Mutating a helical minibinder against a MoaD/ThiS family protein

Target, a MoaD/ThiS family protein from Actinomycetes: MAHRAVDDQQNQTASESPRVTVRYWAAARAAAGVDEETIFGRNVAEVLTAAVRAHDGDLRFERVLRLSSILVGEAPVGTRELETVVVESGDVLEILPPFAGG

Starting binder, 92 residues: SEEEIEEFKEELDDVLTDYMIYALANKGFVEKYGMSLEEFYDALSDIYEKLVDIAESGDLERAREIMEEIRDYLERGEYDKILDVIIEVLRQ

Structure prediction before any mutation:
Amino acid sequence: MAHRAVDDQQNQTASESPRVTVRYWAAARAAAGVDEETIFGRNVAEVLTAAVRAHDGDLRFERVLRLSSILVGEAPVGTRELETVVVESGDVLEILPPFAGG
Amino acid sequence: SEEEIEEFKEELDDVLTDYMIYALANKGFVEKYGMSLEEFYDALSDIYEKLVDIAESGDLERAREIMEEIRDYLERGEYDKILDVIIEVLRQ
Repeated sequence: MAHRAVDDQQNQTASESPRVTVRYWAAARAAAGVDEETIFGRNVAEVLTAAVRAHDGDLRFERVLRLSSILVGEAPVGTRELETVVVESGDVLEILPPFAGG
Repeated sequence: SEEEIEEFKEELDDVLTDYMIYALANKGFVEKYGMSLEEFYDALSDIYEKLVDIAESGDLERAREIMEEIRDYLERGEYDKILDVIIEVLRQ
């Protein structure tokens, strides 16, 4: 009981990378096989690389991510370089694939 | 032509993606209409398919006119009017 909060903090501290939620829409959700998942990374590029690794380097999944629009919380990444877009623990990344679907 | 239709599809995808990005960035917007974000996404997918069907049936001019109206509203920040356009078109 007394160490519950410390354990939660220690888990995040032991991981030097921020803990983010990656949420998948439509074709991205189908390719991921889940609606959302927890991924660790310091920026969007690291998070996406780690997500692909968590899916065993699935080429279809990687391609869908590459084609997708990404938001960090309410802020679209837009044309920024992915490695420059810093994330923090508790952030949610939205993965929005093209409507073309195919 | 097939090239014009493919160009239209790419432009339409960009326009509707921008609208979905707005909804994701402003979650209160869809809630105002009693919709979940998933229902909102489904409506955008439906309008995409509807306008592509119109374009492929030979009425590219009409499909493009509707897309441009949506694009104009996006540029002006009149997001609720876009939804009105989509609902009206989907009723047809």

The target site is largely hydrophobic, with W25, L71 and L96 on strands and A26, P76, P98, F99 and A100 in loops. It also includes S69, the acidic E74 and E94, and the helical R29. Binder helix 1 lies across it, with M20, I21 and L24 against the strand residues, while D13 hydrogen-bonds to the backbone of target F99. Binder L16 joins Y41, L44 and Y48 of helix 3 around the F99 ring, and binder E38 forms a salt bridge with target R29.

All structures and binding changes here are computed, not measured. Every mutation is in the binder and is made on the running best, initially the starting sequence.

Trial 1. M20V/K27I/L44F/S45R brings a large predicted loss in complex formation. In the starting design, binder M20 reaches target W25 and L96, and L44 rests against target F99, while K27 and S45 only graze the site. The variant has no reliable placement, so its contacts are unknown. Valine may be too short and phenylalanine too bulky, but neither is tested alone.

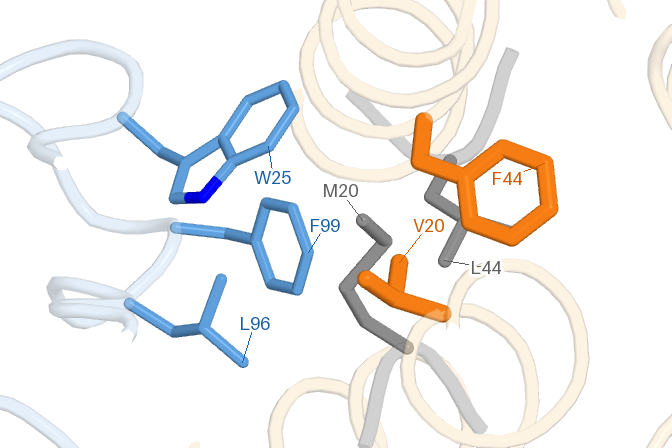
M20V and L44F near target W25, L96 and F99, with old side chains gray, new ones orange and target residues blue. Throughout, dashed lines are the polar contacts of just the one model drawn; some don't hold up in repeat predictions, and the text doesn't count them.

Trial 2. After D13L/M20S/L24W/E38L, predicted affinity is far lower, and the binder cannot be placed with confidence. Leucines cannot reproduce the D13 side-chain hydrogen bond to target F99 or the E38 salt bridge to target R29. Serine also removes nonpolar surface at position 20, and tryptophan may crowd target W25, L71 and E94, where binder L24 sits. Any of these could contribute.

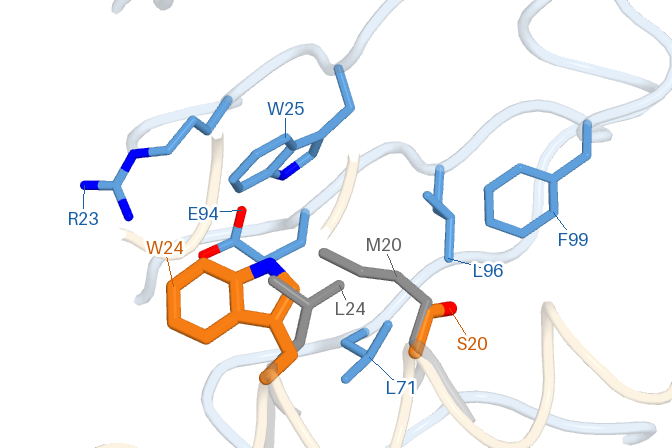
L24W and M20S, laid onto the earlier pose, near target W25, L71, E94 and L96.

Trial 3. The model reports severely impaired binding for L16F/L24S/A25F/L44A, with no dependable arrangement of the complex. Binder L24 and L44 lose much of the bulk that meets target W25, L71 and F99. Meanwhile, rings replace L16 beside target F99 and the small A25 beside target E74. A mixture of gaps and crowding is plausible.

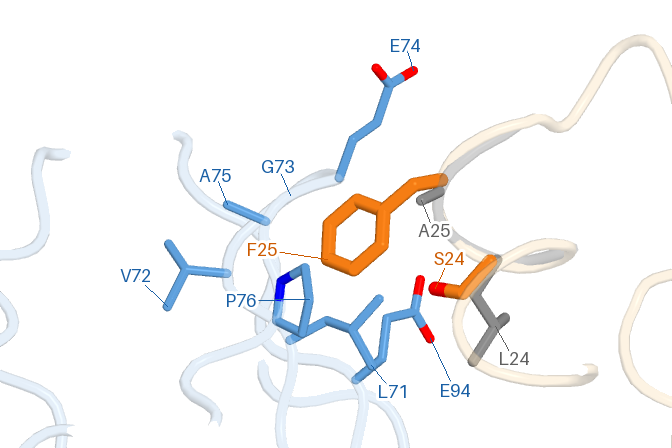
L24S and A25F, laid onto the earlier pose, near target L71, E74, P76 and E94.

Trial 4. D13E weakens predicted affinity. The longer acid keeps the contact with target P98 and the hydrogen bond to F99, and adds contact with F99 and a bond to the A100 backbone. Farther along helix 1, however, binder M20 loses target W25 and binder L24 loses target E94. The extra methylene may shift the helix, costing more than the new bond returns.

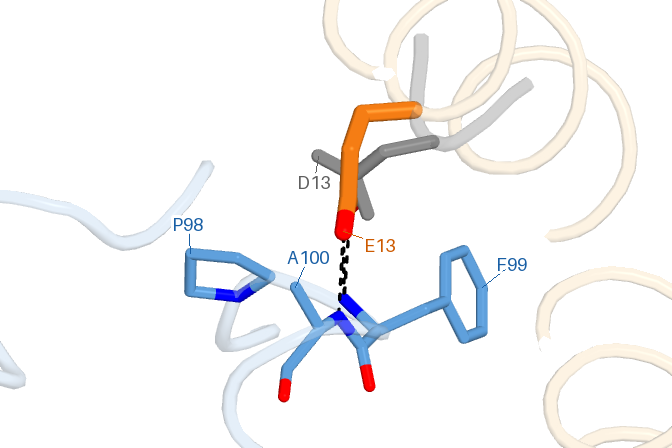
D13E beside target P98, F99 and A100.

Trial 5. Checked in silico, Y41H looks like an upgrade. Tyrosine on helix 3 touches target W25, A26, L96 and F99, whereas histidine touches only W25 and F99. The contacts alone do not explain the gain, though a smaller, polar ring may sit more comfortably between the two target aromatics. Y41H enters the running best.

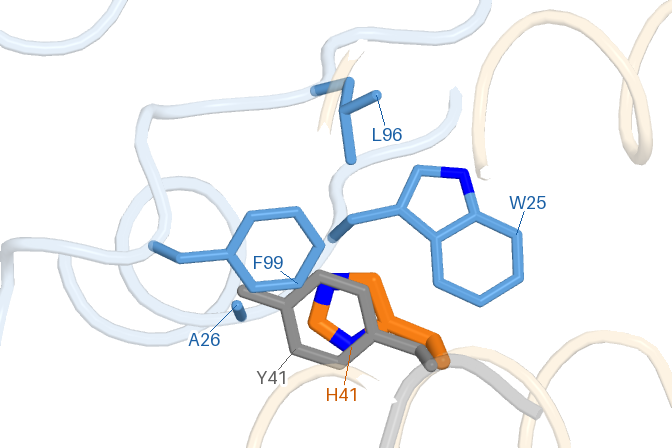
Y41H among target W25, A26, L96 and F99.

Trial 6. For M20Y/L44Y/E49K, the computed binding call is much weaker than the running best, and no credible complex emerges. Binder E49 has no lasting target contact, so suspicion falls on the tyrosines. Each puts a rigid ring and a hydroxyl where an aliphatic chain meets hydrophobic target residues: W25 and L96 for binder M20, and F99 for binder L44.

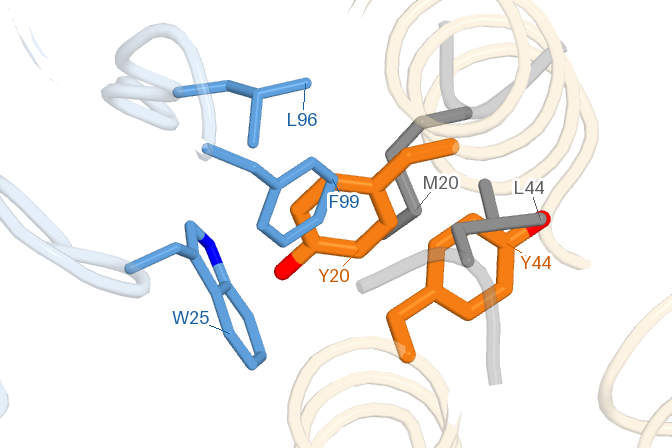
M20Y and L44Y near target W25, L96 and F99.

Trial 7. L24M/A25S/V30R/Y48F gives a predicted gain in complex formation. Binder M24 keeps the leucine's contacts with target W25, L71 and E94, and binder F48 keeps the tyrosine's with target F99 and A100. The new interactions both involve target E74: binder S25 hydrogen-bonds to its backbone where alanine only touches the residue, and R30 forms a salt bridge from a previously unengaged position on helix 2. These polar links may explain the gain, but no mutation is isolated. All four are carried forward.

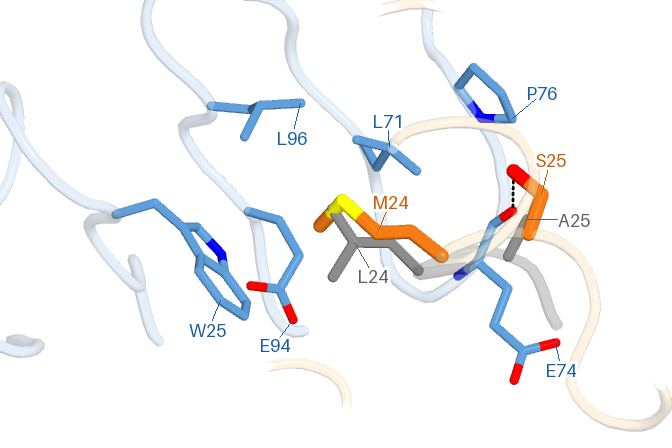
L24M and A25S near target W25, L71, E74 and E94.

Trial 8. After I21F/R30Y/L44R/F48V, modelled affinity is far lower, and the binder's position is uncertain. Tyrosine cannot keep the R30 salt bridge to target E74, and phenylalanine may not fit where binder I21 meets target P76. On helix 3, arginine brings charge to the surface facing target F99 while valine shrinks it, both probably unfavorable beside an aromatic ring.

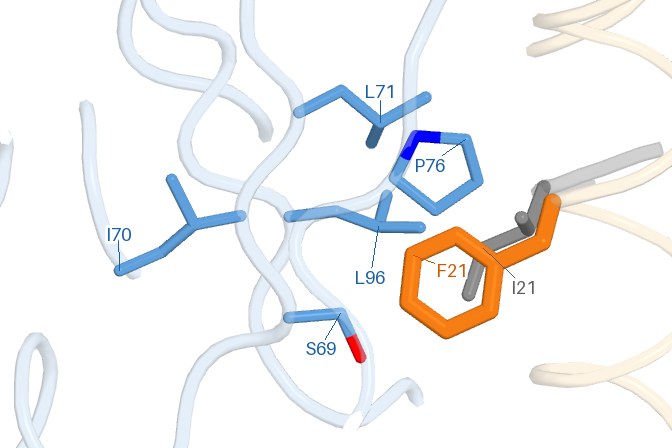
I21F, laid onto the earlier pose, near target S69, L71, P76 and L96.

Trial 9. The model reports essentially unaltered binding for T17R. Threonine on helix 1 only brushes target S69, L96 and F99. Arginine hydrogen-bonds to target S69 and the L67 backbone and lies along L96, P97, P98 and F99. The cost of ordering a long side chain and stripping water from its charge may cancel these additions. The running best keeps T17.

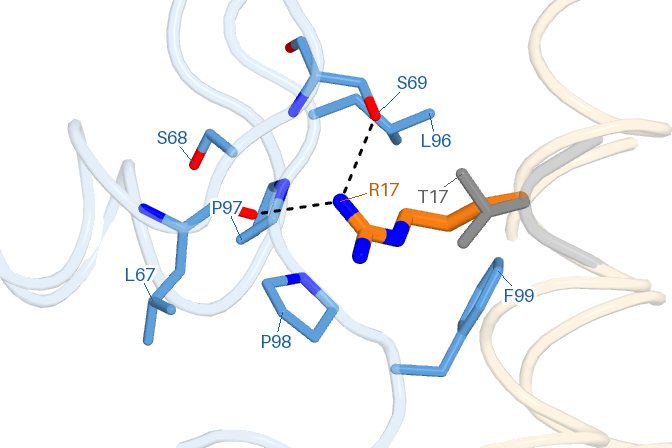
T17R near target L67, S69 and L96 through F99.

Trial 10. M20L/S25H/H41F/L44F is predicted to weaken affinity sharply, leaving no trustworthy structure to inspect. Histidine replaces the small serine bonded to the backbone of target E74. The other three mutations put branched or larger side chains against target W25, L96 and F99. All three are hydrophobic, so shape may matter here as much as nonpolar character.

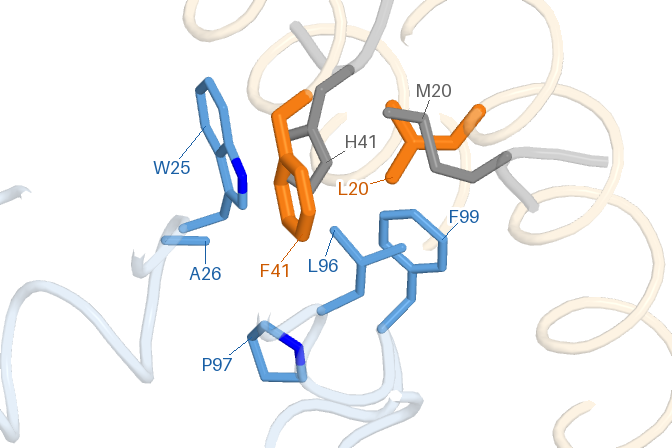
H41F and M20L near target W25, A26, L96 and F99.

Trial 11. In silico, K27R/L37A/D59L looks like an improvement. On helix 2, K27 has only marginal contact with target E74, while R27 forms a salt bridge to it alongside binder R30. Binder A37 still touches target W25 despite its smaller size, and M24 gains target L96. Loop position 59 stays off the interface. The added bridge is a plausible cause, though not tested separately, and all three mutations join the running best.

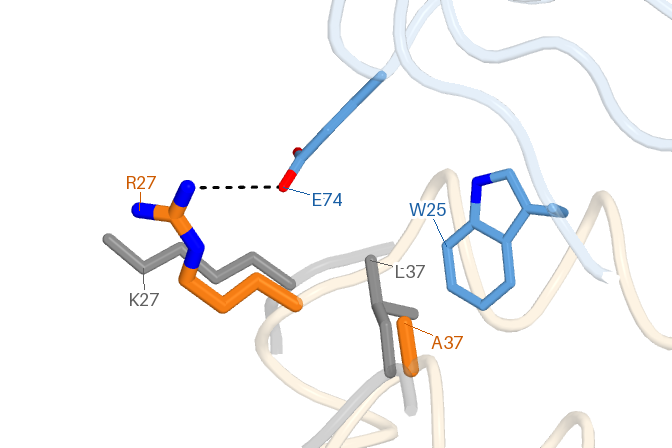
L37A and K27R near target W25 and E74.

Trial 12. For T17R/Y22F/E38K, the predicted call is weaker binding. Binder R17 again gains hydrogen bonds, here to target S69 and the L96 backbone, and position 22 makes no steady contact before or after. K38 still touches target W25 but loses the salt bridge to R29, and binder M20 also loses W25. Since T17R alone is about neutral on an earlier background, the charge reversal near target R29 is the likeliest cause.

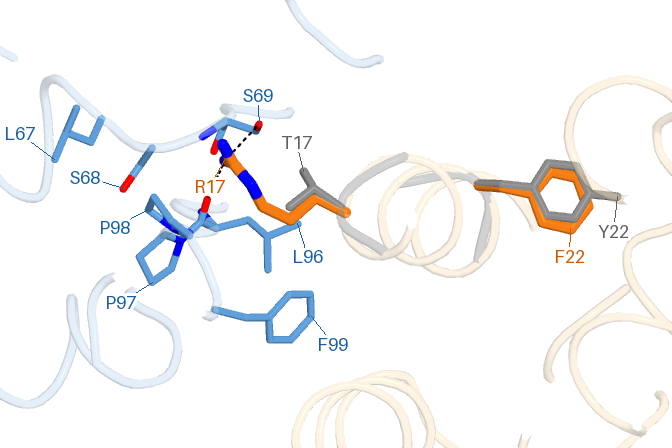
T17R and Y22F, with target L67, S69 and L96 through F99.

Trial 13. D13Y/M20R/R27D/H41Y produces a large computed loss in complex formation, with no well-defined docking. Tyrosine replaces the acid bonded to target F99, and R20 brings charge toward target W25, L96 and F99. Binder D27 would face target E74 with a like charge, and H41Y undoes the gain-producing mutation of trial 5. Their shares cannot be separated.

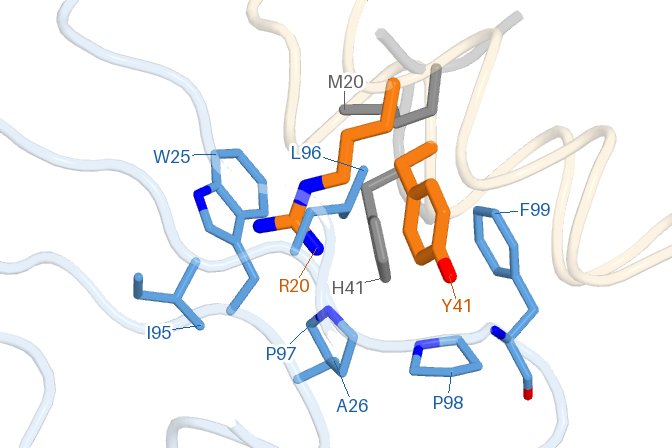
H41Y and M20R, laid onto the earlier pose, near target W25, A26, L96 and F99.

Trial 14. After S25R/E38D/L44K, expected affinity is far lower, and the complex is not reliably modelled. Arginine might seem suited to target E74, but binder S25 bonds to that residue's backbone at close range, where room may be limited. Aspartate may fall short of target R29, and lysine puts a charge where binder L44 covers target F99.

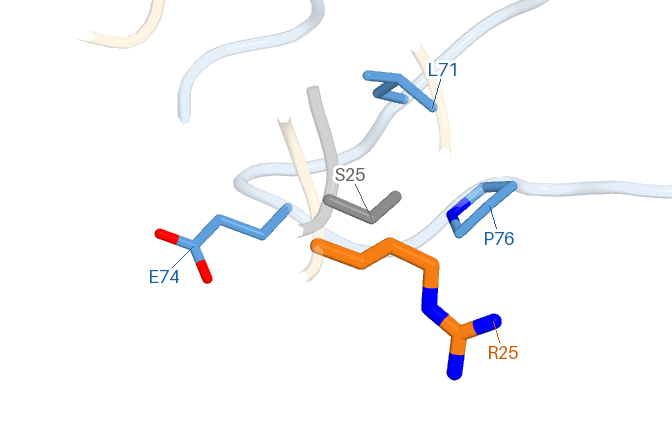
S25R near target L71, E74 and P76.

Trial 15. The model reports greatly impaired binding for D13F/L16Y/I21Y/H41M and settles on no convincing orientation. Helix 1 takes three aromatic rings where smaller residues meet target P98, F99 and P76, and it loses the D13 hydrogen-bonding group. Methionine also replaces the histidine between target W25 and F99. Crowding along helix 1 is a reasonable guess.

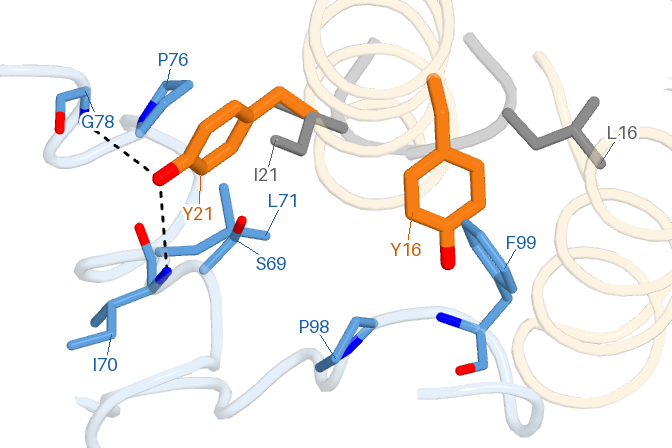
I21Y and L16Y near target L71, P76, P98 and F99.

Trial 16. E6F/S36T/A37T/E39G leaves predicted affinity about as it is. Binder positions 6, 36 and 39 have no persistent target contact in either form, and T37 touches target W25 as alanine does. Binder M24 loses target L96 without evident net cost. Position 37 appears to tolerate a slightly larger side chain, but none of these mutations is kept.

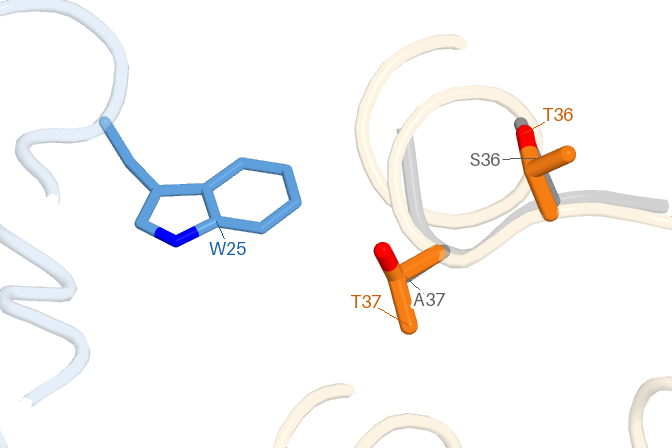
A37T and S36T, with target W25.

Trial 17. Checked in silico, S25N looks like a downgrade. Asparagine keeps the hydrogen bond to the backbone of target E74 and presses more closely against that residue, while binder I21 gains target L71. However, binder M24 loses target L71 and L96, and R30 loses its bridge to E74. The larger side chain may wedge this end of the interface apart. Serine stays.

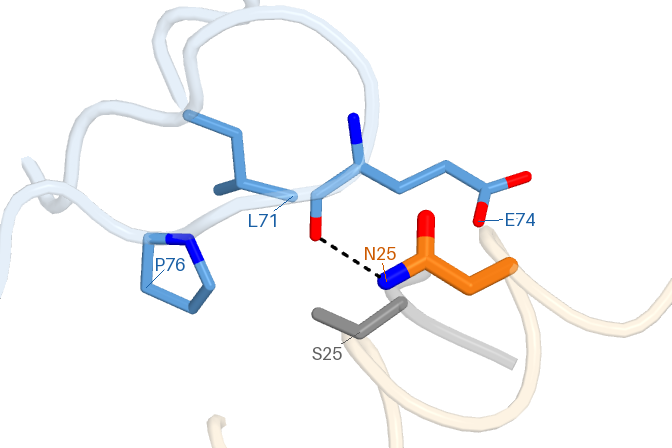
S25N near target L71, E74 and P76.

Trial 18. For L16Y, the modelled binding call is far weaker than the running best. Tyrosine touches target F99 as leucine does, and new contacts form between binder H41 and target A26 and between binder V52 and target F99. Yet binder M20 loses target W25, L96 and F99 altogether. The ring probably displaces the central packing, which could also contribute to the losses in trials 3 and 15.

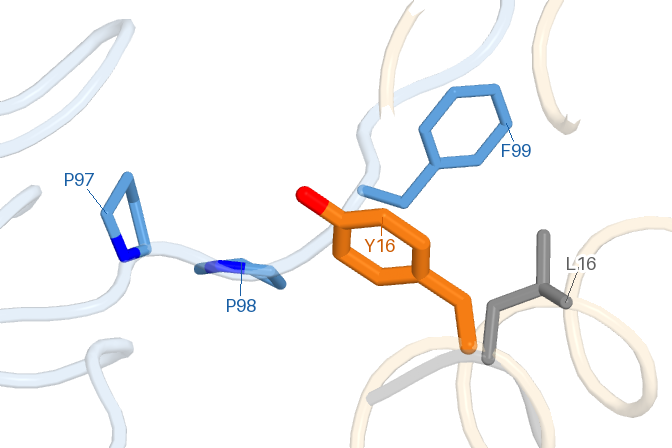
L16Y beside target P97, P98 and F99.

The overall best comes from trial 11 and carries L24M/A25S/K27R/V30R/L37A/Y41H/Y48F/D59L. Its interface is confidently modelled, and its predicted binding is far better than that of the starting design.

Final binder: SEEEIEEFKEELDDVLTDYMIYAMSNRGFREKYGMSAEEFHDALSDIFEKLVDIAESGLLERAREIMEEIRDYLERGEYDKILDVIIEVLRQ

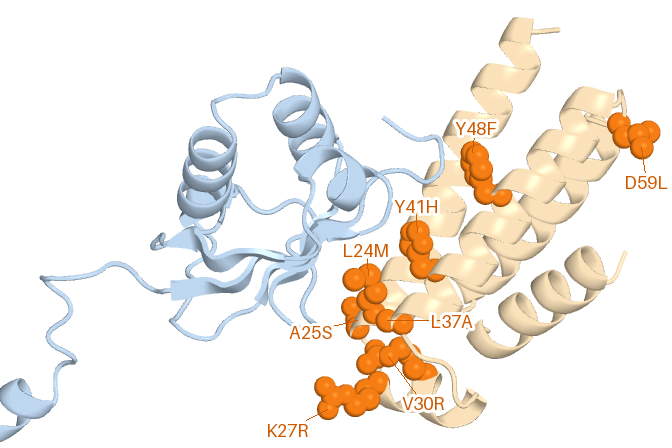
The whole final complex, with the target pale blue, the binder pale orange and side chains that differ from the start as orange spheres.

For this target, the predictions favor a closely fitted hydrophobic center. Binder M20 and M24 supply flexible nonpolar chains against target W25, L71 and L96, and I21 meets target P76. Binder L16, L44 and F48 surround target F99, with histidine preferred to tyrosine at position 41. Every variant that changes M20 or L44 fares much worse, although always with other mutations present. Position 37 can be small.

Around that center, the predictions favor polar residues of the right length and charge: binder D13 for the backbone of target F99, a small S25 for the backbone of target E74, R27 and R30 for the E74 carboxylate, and E38 for target R29. They argue against an aromatic ring at 16 and against lengthening 13 or 25, and, less directly, against charge in the hydrophobic center or reversal of the salt bridges. Extra contacts are not expected to help in themselves, especially when they pull M20 or M24 away from the target's strands.